Researcher: The target is an RNA polymerase sigma-70 region 2 domain-containing protein from a Verrucomicrobiota bacterium: MDNHEQFTRRWTEAQPIVAGYINAVVADFQEAEDLLQNVAVILLRKFPEYDAQRPFVAWAIGIAKREVLMARRHHARNFLCYPTIAMDNKNVIDNRGHR

The starting nanobody, numbered sequentially along its chain, is: QVQLQESGGGLVQAGGSLRLSCTVSGRTSDVRTVGWFRQAAGKGREFVAAMSWVLDTTYHTDSVKGRFTISKDSAKNTMYLQMNSLKPEDTAVYYCAHRFYPRPSTNPERYSNWGQGTQVTVSS

Here is the predicted structure of the unmutated complex.
Amino acid sequence: MDNHEQFTRRWTEAQPIVAGYINAVVADFQEAEDLLQNVAVILLRKFPEYDAQRPFVAWAIGIAKREVLMARRHHARNFLCYPTIAMDNKNVIDNRGHR
Amino acid sequence: QVQLQESGGGLVQAGGSLRLSCTVSGRTSDVRTVGWFRQAAGKGREFVAAMSWVLDTTYHTDSVKGRFTISKDSAKNTMYLQMNSLKPEDTAVYYCAHRFYPRPSTNPERYSNWGQGTQVTVSS
């Protein structure tokens, strides 16, 4: 089995758990999809370095947590540089800080 | 934190070519996608093309497919837009921008930092 087939099997098992984590902490649907894709690509590129003694799901969740923290850090900076997209009081939906 | 600088704009005859550059500096490890937008006089910013720096994939708006090619020089943190077969309707200020996410967006509000723009003028 080549490296891509091994990765695909492990990612197929891990993806629902990673997606569940991301969806629980990221309200913006497009951002959650972006983060899930970013996690998958990072895992694929790092798969040759994967330590098989480490559970793959635990490794994947670790990467997802780091990507969520990075996304939140960048949102905080952008929030300071750009006004909130809070319209007047009728049009704002607060999805836990994501838009 | 992340700064972008465009260069390479100018005046060119219809049918001609230009190559735009976008140099990214600062916290470049945080950059996931770099894209090109353009703004013609009196119009909003329109998506042109983008490259995911994570996926190494490129995306183009329909009106530039086959004419514009996006590429990257990772050693220089520079993205290029090769514009061929230029038409007068390509006249605009061209901006580069980045996202902290691997998927490009056609919505300018999804981009975090922007360059100052470079003018491209295509004469008939």

Modeller: All structures and outcomes here are computed predictions, not measurements.

Researcher: The first step is R32H/R99Y, in the binder's CDR1 and CDR3 loops. What happens?

Modeller: The pair is predicted to be deleterious, so the starting design remains the running best. Binder R32 forms a salt bridge with target E67 and rests against M70, while binder R99 pairs with target D34. The variant cannot be placed reliably. Removing two positive charges that face acidic residues may be the cause, but neither swap can be blamed separately.

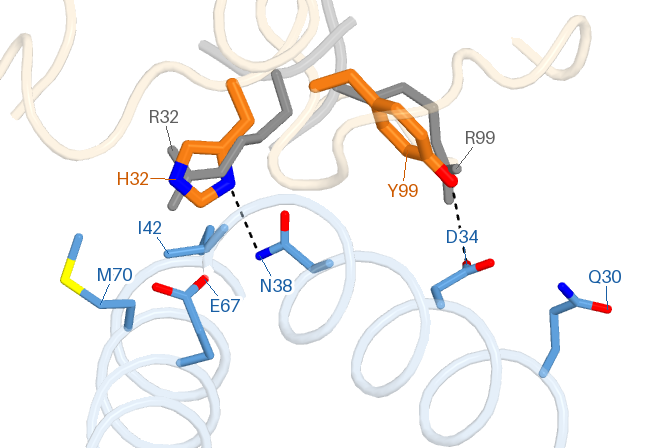
R32H/R99Y, with old side chains in gray, new ones in orange and target Q30, D34, N38, I42, E67 and M70 in blue. Dashes in these pictures mark polar contacts in a single prediction; the description keeps to bonds found in a majority of the models.

Researcher: What about R27Y in CDR1?

Modeller: It is predicted to be neutral and is not kept. Binder R27 sits near target R73 and R77, all positively charged. Tyrosine removes that possible repulsion but only grazes R77. The binder shifts, its R32 reaching target N38 and its R103 losing a hydrogen bond to target Q37, so gains and losses may cancel.

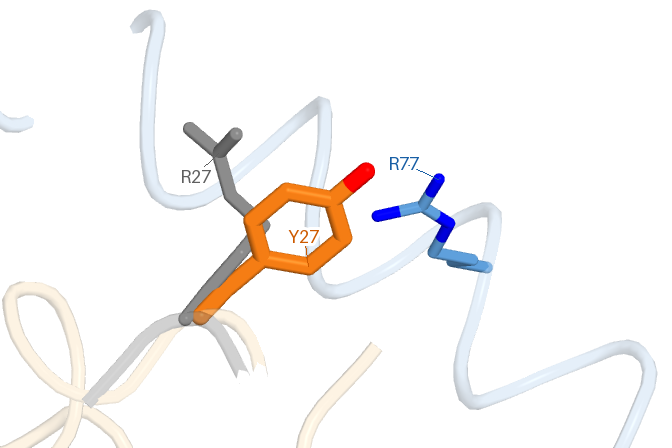
R27Y beside target R77, with the old binder laid onto the new pose.

Researcher: How does Y101H in CDR3 fare?

Modeller: This swap is predicted to be deleterious, and tyrosine stays. Binder Y101 hydrogen-bonds to target E31 and lies against E31, D34, L35 and A71. Histidine is also a polar ring, but its reach and bonding geometry differ. With no dependable pose for the variant, it is unclear which difference matters.

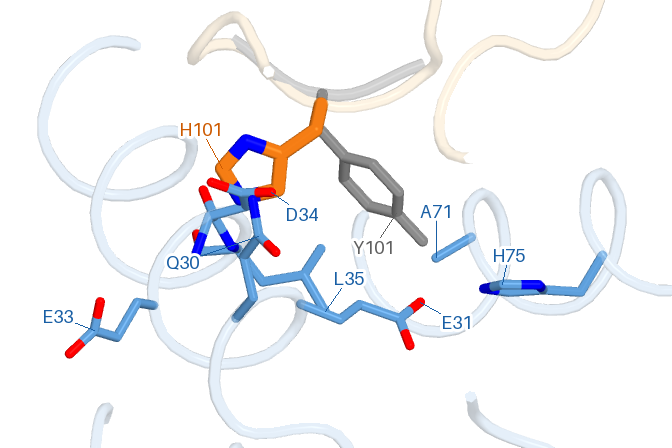
Y101H laid onto the earlier pose, among target residues including E31, D34, L35 and A71.

Researcher: And its neighbour, with F100I?

Modeller: F100I is predicted to be beneficial and becomes the running best. Phenylalanine leans on target H74 alone. Isoleucine meets M70, A71 and H74 along a target helix, and its backbone hydrogen-bonds to target N38. The smaller, branched side chain plausibly lets the loop seat more closely. In the shifted pose, binder R27 settles against target R73 and moves away from R77.

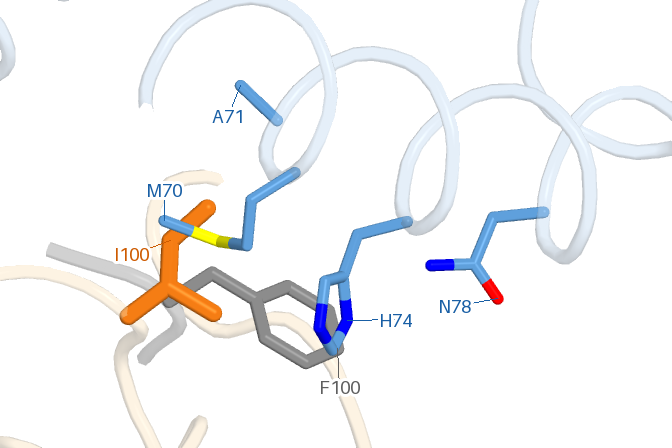
F100I with target M70, A71, H74 and N78.

Researcher: With I100 in place, what does R27L do in CDR1?

Modeller: It is predicted to be deleterious, so R27 stays. Arginine lies against target R73 despite their like charges, whereas leucine finds no lasting contact. Binder L55 gains contact with target V41, but binder Q1 loses its hydrogen bond and packing with target R77, and binder I100 loses its backbone bond to target N38. Those losses seem to outweigh any relief from repulsion.

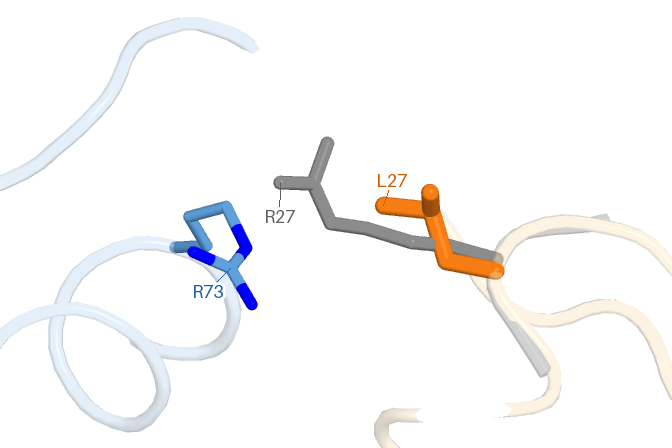
R27L beside target R73, with the old binder laid onto the new pose.

Researcher: What comes of P102V in CDR3?

Modeller: The swap is predicted to be strongly beneficial and joins F100I in the running best. Valine keeps proline's contacts with target Q37 and N38, adds target V41 and makes a backbone hydrogen bond to N38. Binder L55 also reaches V41. Unlike proline, valine has a backbone NH to donate and no ring constraining the chain, so the gain may combine better backbone bonding with extra hydrophobic contact.

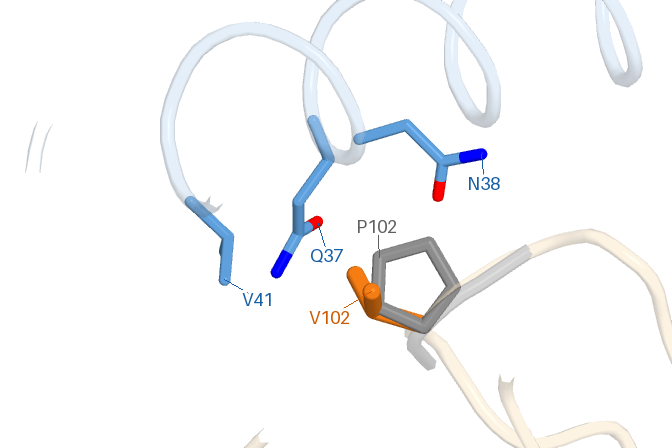
P102V with target Q37, N38 and V41, the old binder laid onto the new pose.

Researcher: The next step pairs two CDR3 swaps, Y101N/E109S. What is the result?

Modeller: Together they are predicted to be neutral, and neither is carried forward. Asparagine gives up tyrosine's contacts with target E31 and L35, stays against D34 and adds a hydrogen bond to N38, which may compensate. Binder position 109 has no stable target contact as either glutamate or serine.

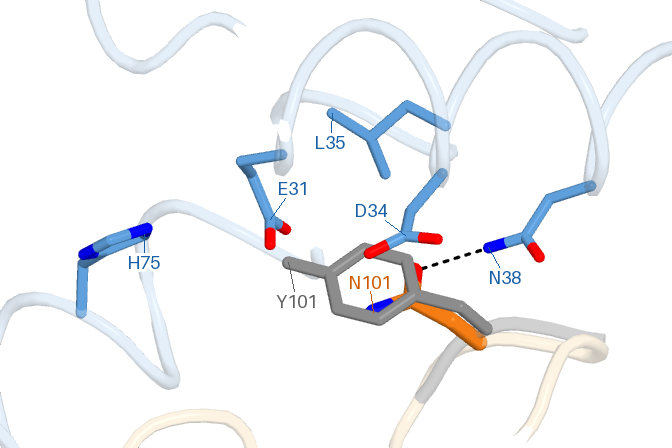
Y101N with target E31, D34, L35, N38 and H75.

Researcher: Over in CDR2, how does V54M do?

Modeller: It is predicted to be neutral, leaving V54 in place. Both residues touch target R45 and bond to it through the backbone, and the longer methionine also reaches target V41 and I42. As the pose moves, binder R32 gains target N38, but binder R103 loses its packing against target Q37 and binder R110 its salt bridge to target D28. The added hydrophobic contact appears to be paid for elsewhere.

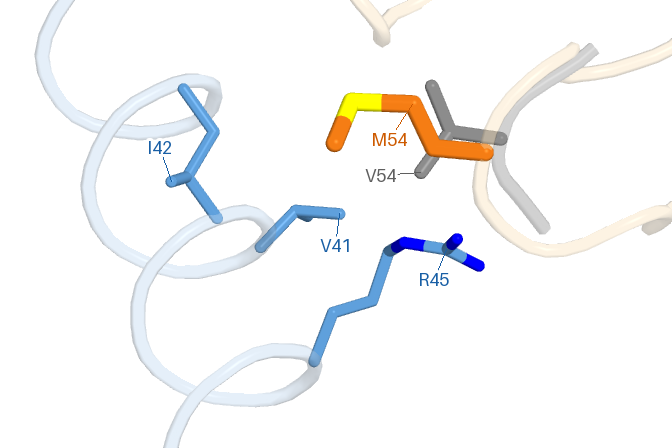
V54M with target V41, I42 and R45.

Researcher: And P108Q in CDR3?

Modeller: That too is predicted to be neutral and is set aside. Neither proline nor glutamine holds a contact with the target, which fits the outcome. Binder R103 stops resting against target Q37, at no apparent cost.

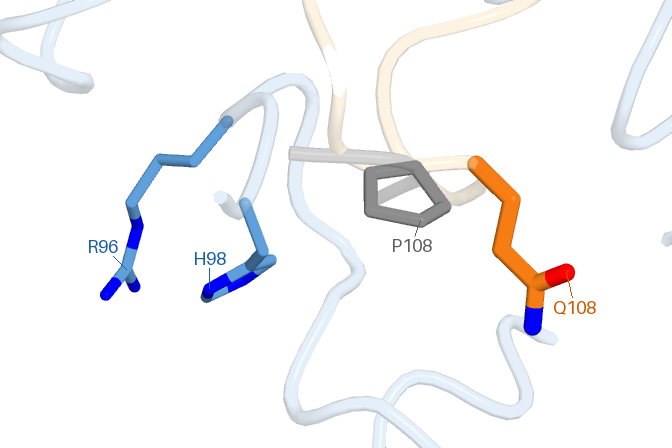
P108Q with target R96 and H98.

Researcher: What about R32Y/H98R, in the binder's CDR1 and CDR3?

Modeller: The combination is predicted to be neutral, so the running best stands. Tyrosine replaces the salt bridge to target E67 with a hydrogen bond and lies against target N38, I42 and E67. Binder residue 98 only brushes target H74 either way. The pose shifts: binder R103 gains a salt bridge to target E33, binder R27 moves from the charge of target R73, and binder D30 loses its bonds to target R73 and H74. One set of interactions seems to stand in for another.

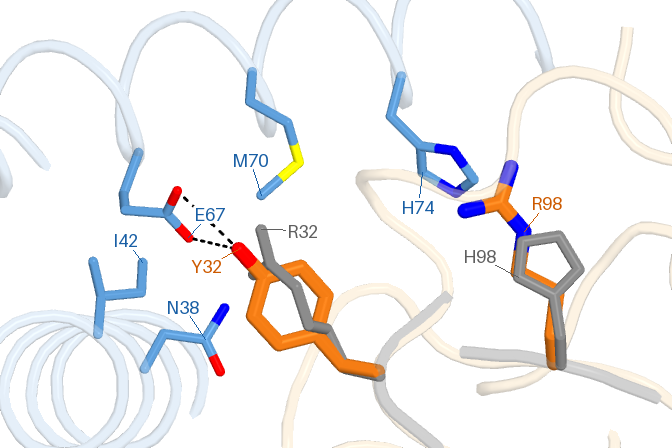
R32Y/H98R with target N38, I42, E67, M70 and H74, the old binder laid onto the new pose.

Researcher: How does Y101S in CDR3 compare with the running best?

Modeller: Serine is predicted to be neutral and is not adopted. It touches target D34 but gives up E31 and L35. The binder moves, bringing its S112 against target H74 while its V102 stops packing against target N38. An aromatic ring looks dispensable in this design, though the contacts do not explain why losing it costs so little.

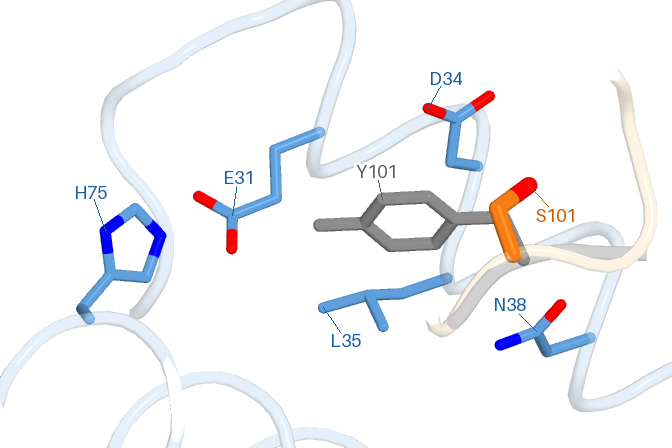
Y101S with target E31, D34, L35, N38 and H75.

Researcher: What does D30Y do in CDR1?

Modeller: Its effect is predicted to be neutral, and D30 stays. Tyrosine keeps aspartate's packing against target M70 and H74 but loses the salt bridge to R73 and the hydrogen bond to H74. In the altered pose, binder R27 nears the like charge of target R77, and binder S112 takes up a hydrogen bond to H74, perhaps covering part of the loss.

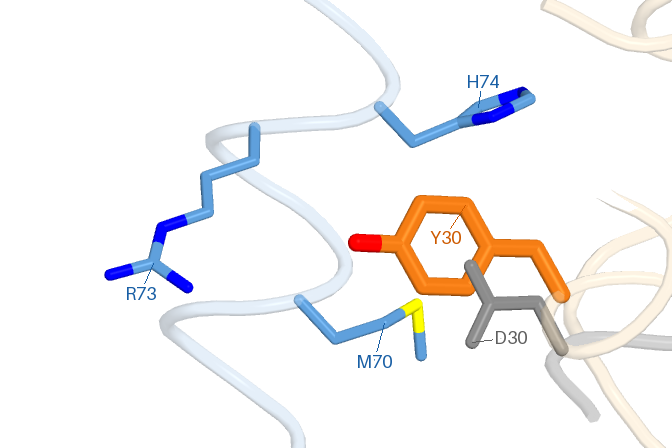
D30Y with target M70, R73 and H74.

Researcher: And Y111G in CDR3?

Modeller: This one is predicted to be strongly deleterious and is dropped. Binder Y111 has no persistent target contact, yet the glycine variant has no reliable placement, so direct contacts do not explain it. Tyrosine may support the shape of CDR3, which glycine, flexible and lacking a side chain, could loosen.

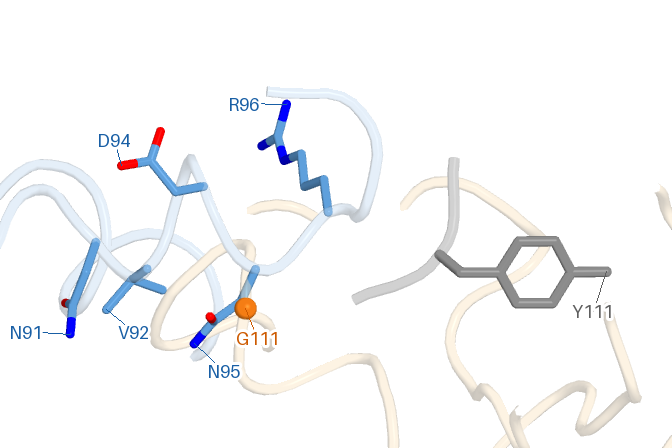
Y111G laid onto the earlier pose, with target N91, V92, D94, N95 and R96.

Researcher: What happens with P108T, in the same loop?

Modeller: Threonine is predicted to be neutral, as glutamine is, and proline stays. The pose shifts, but neither the old nor the new residue engages the target steadily. The loop does not seem to need proline's rigidity here.

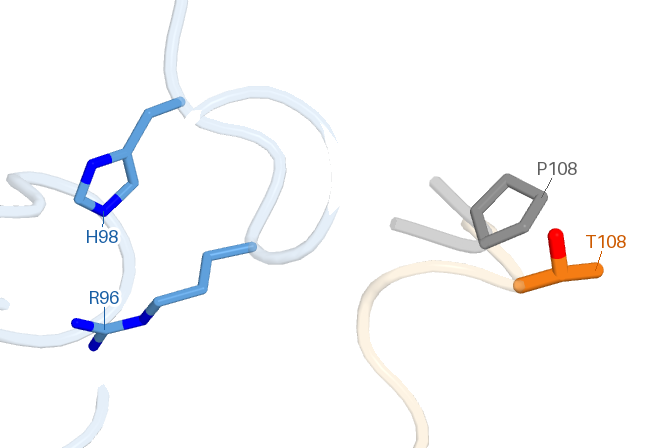
P108T with target R96 and H98.

Researcher: How does R32N/Y101L fare, across CDR1 and CDR3?

Modeller: The pair is predicted to be strongly deleterious, and the running best is unchanged. It removes the charge that binder R32 offers target E67, along with the binder tyrosine that bonds to target E31 and covers D34 and L35. No trustworthy pose emerges. Weakening two sites at once may be too much, though this step cannot apportion the damage.

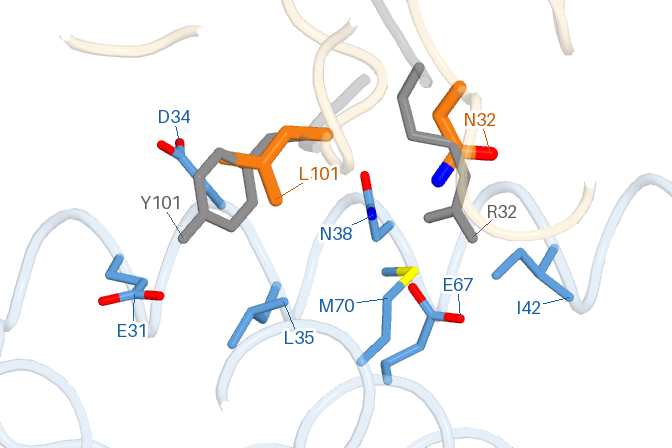
R32N/Y101L with target E31, D34, L35, N38, I42, E67 and M70.

Researcher: What about R99K/E109Y, both in CDR3?

Modeller: They are predicted to be beneficial together, and both enter the running best. Lysine loses arginine's salt bridge to target D34, and neither new residue has a stable target contact. The binder repositions, with its R32 meeting target N38, its V54 target I42 and its L55 target R45. Meanwhile binder D30 lets go of target H74, and binder R110 of target D28. Better packing elsewhere may explain the gain, but neither swap can be credited alone.

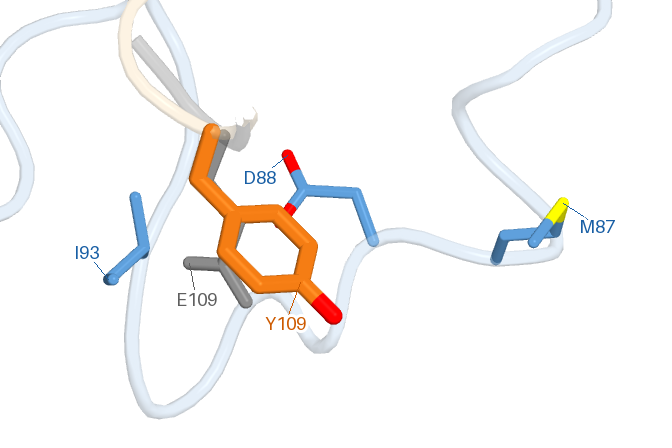
E109Y with target M87, D88 and I93, the old binder laid onto the new pose.

Researcher: On that design, what does Y101L do by itself?

Modeller: It is predicted to be deleterious, so Y101 remains. Leucine keeps only target D34, losing L35 and the hydrogen bond and packing with E31. The shifted pose adds binder R32 against target M70 and binder L55 against target L44. Since serine and asparagine are tolerated earlier, this acidic patch may dislike a purely hydrophobic side chain. Polarity alone is not enough, given histidine's result, and the surrounding designs differ.

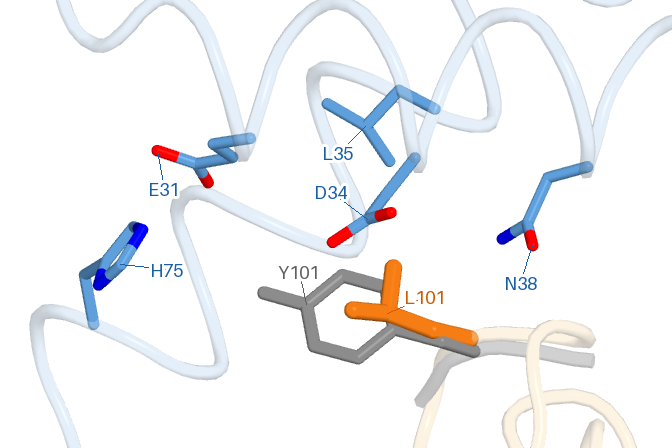
Y101L with target E31, D34, L35, N38 and H75.

Researcher: And R110M in CDR3?

Modeller: The swap is predicted to be neutral and is not kept. By now binder R110 only skims target Q30, so there is probably little to lose. Methionine rests against Y82 in a target loop, a reasonable hydrophobic pairing that brings no clear advantage.

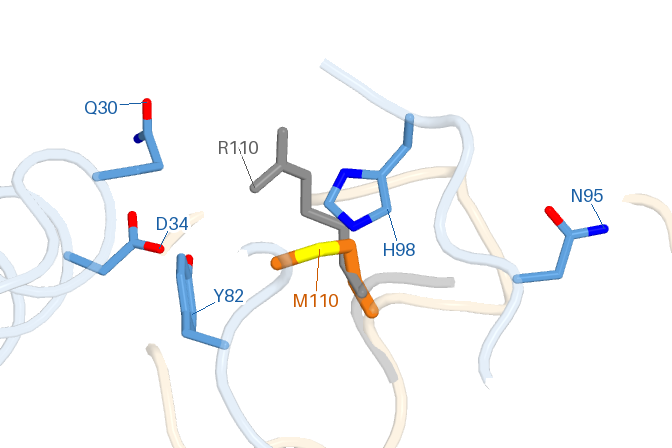
R110M with target Q30, D34, Y82, N95 and H98.

Researcher: What is the effect of R103N, also in CDR3?

Modeller: It is predicted to be neutral, and R103 stays. Arginine forms a salt bridge with target D34 and both touches and hydrogen-bonds to target Q37. The shorter, uncharged asparagine makes just a hydrogen bond to D34, suggesting that a polar link can serve here without a positive charge.

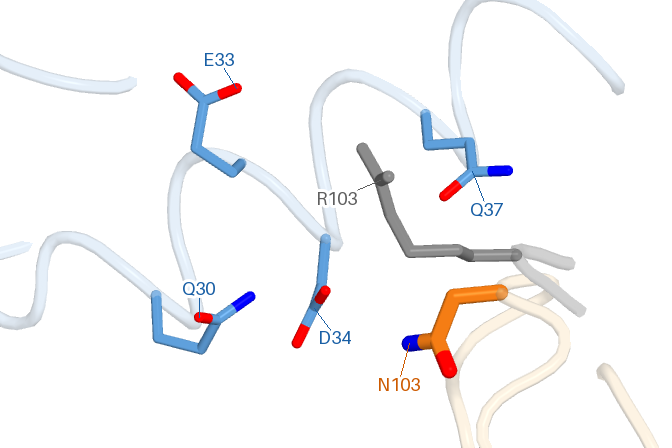
R103N with target Q30, E33, D34 and Q37.

Researcher: Which design is best overall?

Modeller: The one carrying R99K/F100I/P102V/E109Y. Together these swaps are predicted to be strongly beneficial relative to the start, and the interface is modelled with confidence. Its sequence is: QVQLQESGGGLVQAGGSLRLSCTVSGRTSDVRTVGWFRQAAGKGREFVAAMSWVLDTTYHTDSVKGRFTISKDSAKNTMYLQMNSLKPEDTAVYYCAHKIYVRPSTNPYRYSNWGQGTQVTVSS

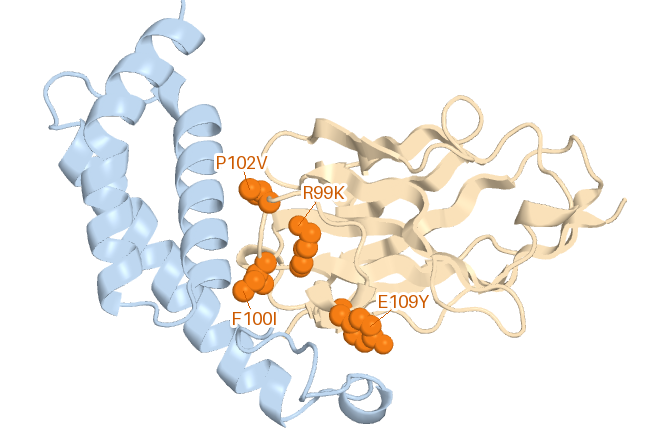
The final complex, with the target pale blue, the binder pale orange and side chains that differ from the start as orange spheres.

Researcher: What does this target want from a binder?

Modeller: The predictions favor a CDR3 fitted closely to the target's helices, with branched hydrophobic residues at binder positions 100 and 102. I100 covers target M70, A71 and H74, V102 covers target Q37, N38 and V41, and both bond to N38 through the backbone. Between them, Y101 suits the patch around target E31 and D34, where a small polar residue can also serve. Binder K99 and Y109 are favored as a pair, apparently indirectly.

Around that core, hydrophobic binder V54 and L55 cover the target's V41, I42 and R45 patch. Binder R32 pairs with target E67, binder D30 with target R73 and binder R103 with target D34, although each salt bridge is absent from some neutral variant that keeps a side chain able to hydrogen-bond there. Binder positions 108 and 110 look tolerant.

The predictions argue against histidine or leucine at binder position 101, leucine at 27, glycine at 111, and the pairs R32H/R99Y and R32N/Y101L. They favor keeping R27 despite its like-charged neighbours, and Y111 even though it has no steady hold on the target.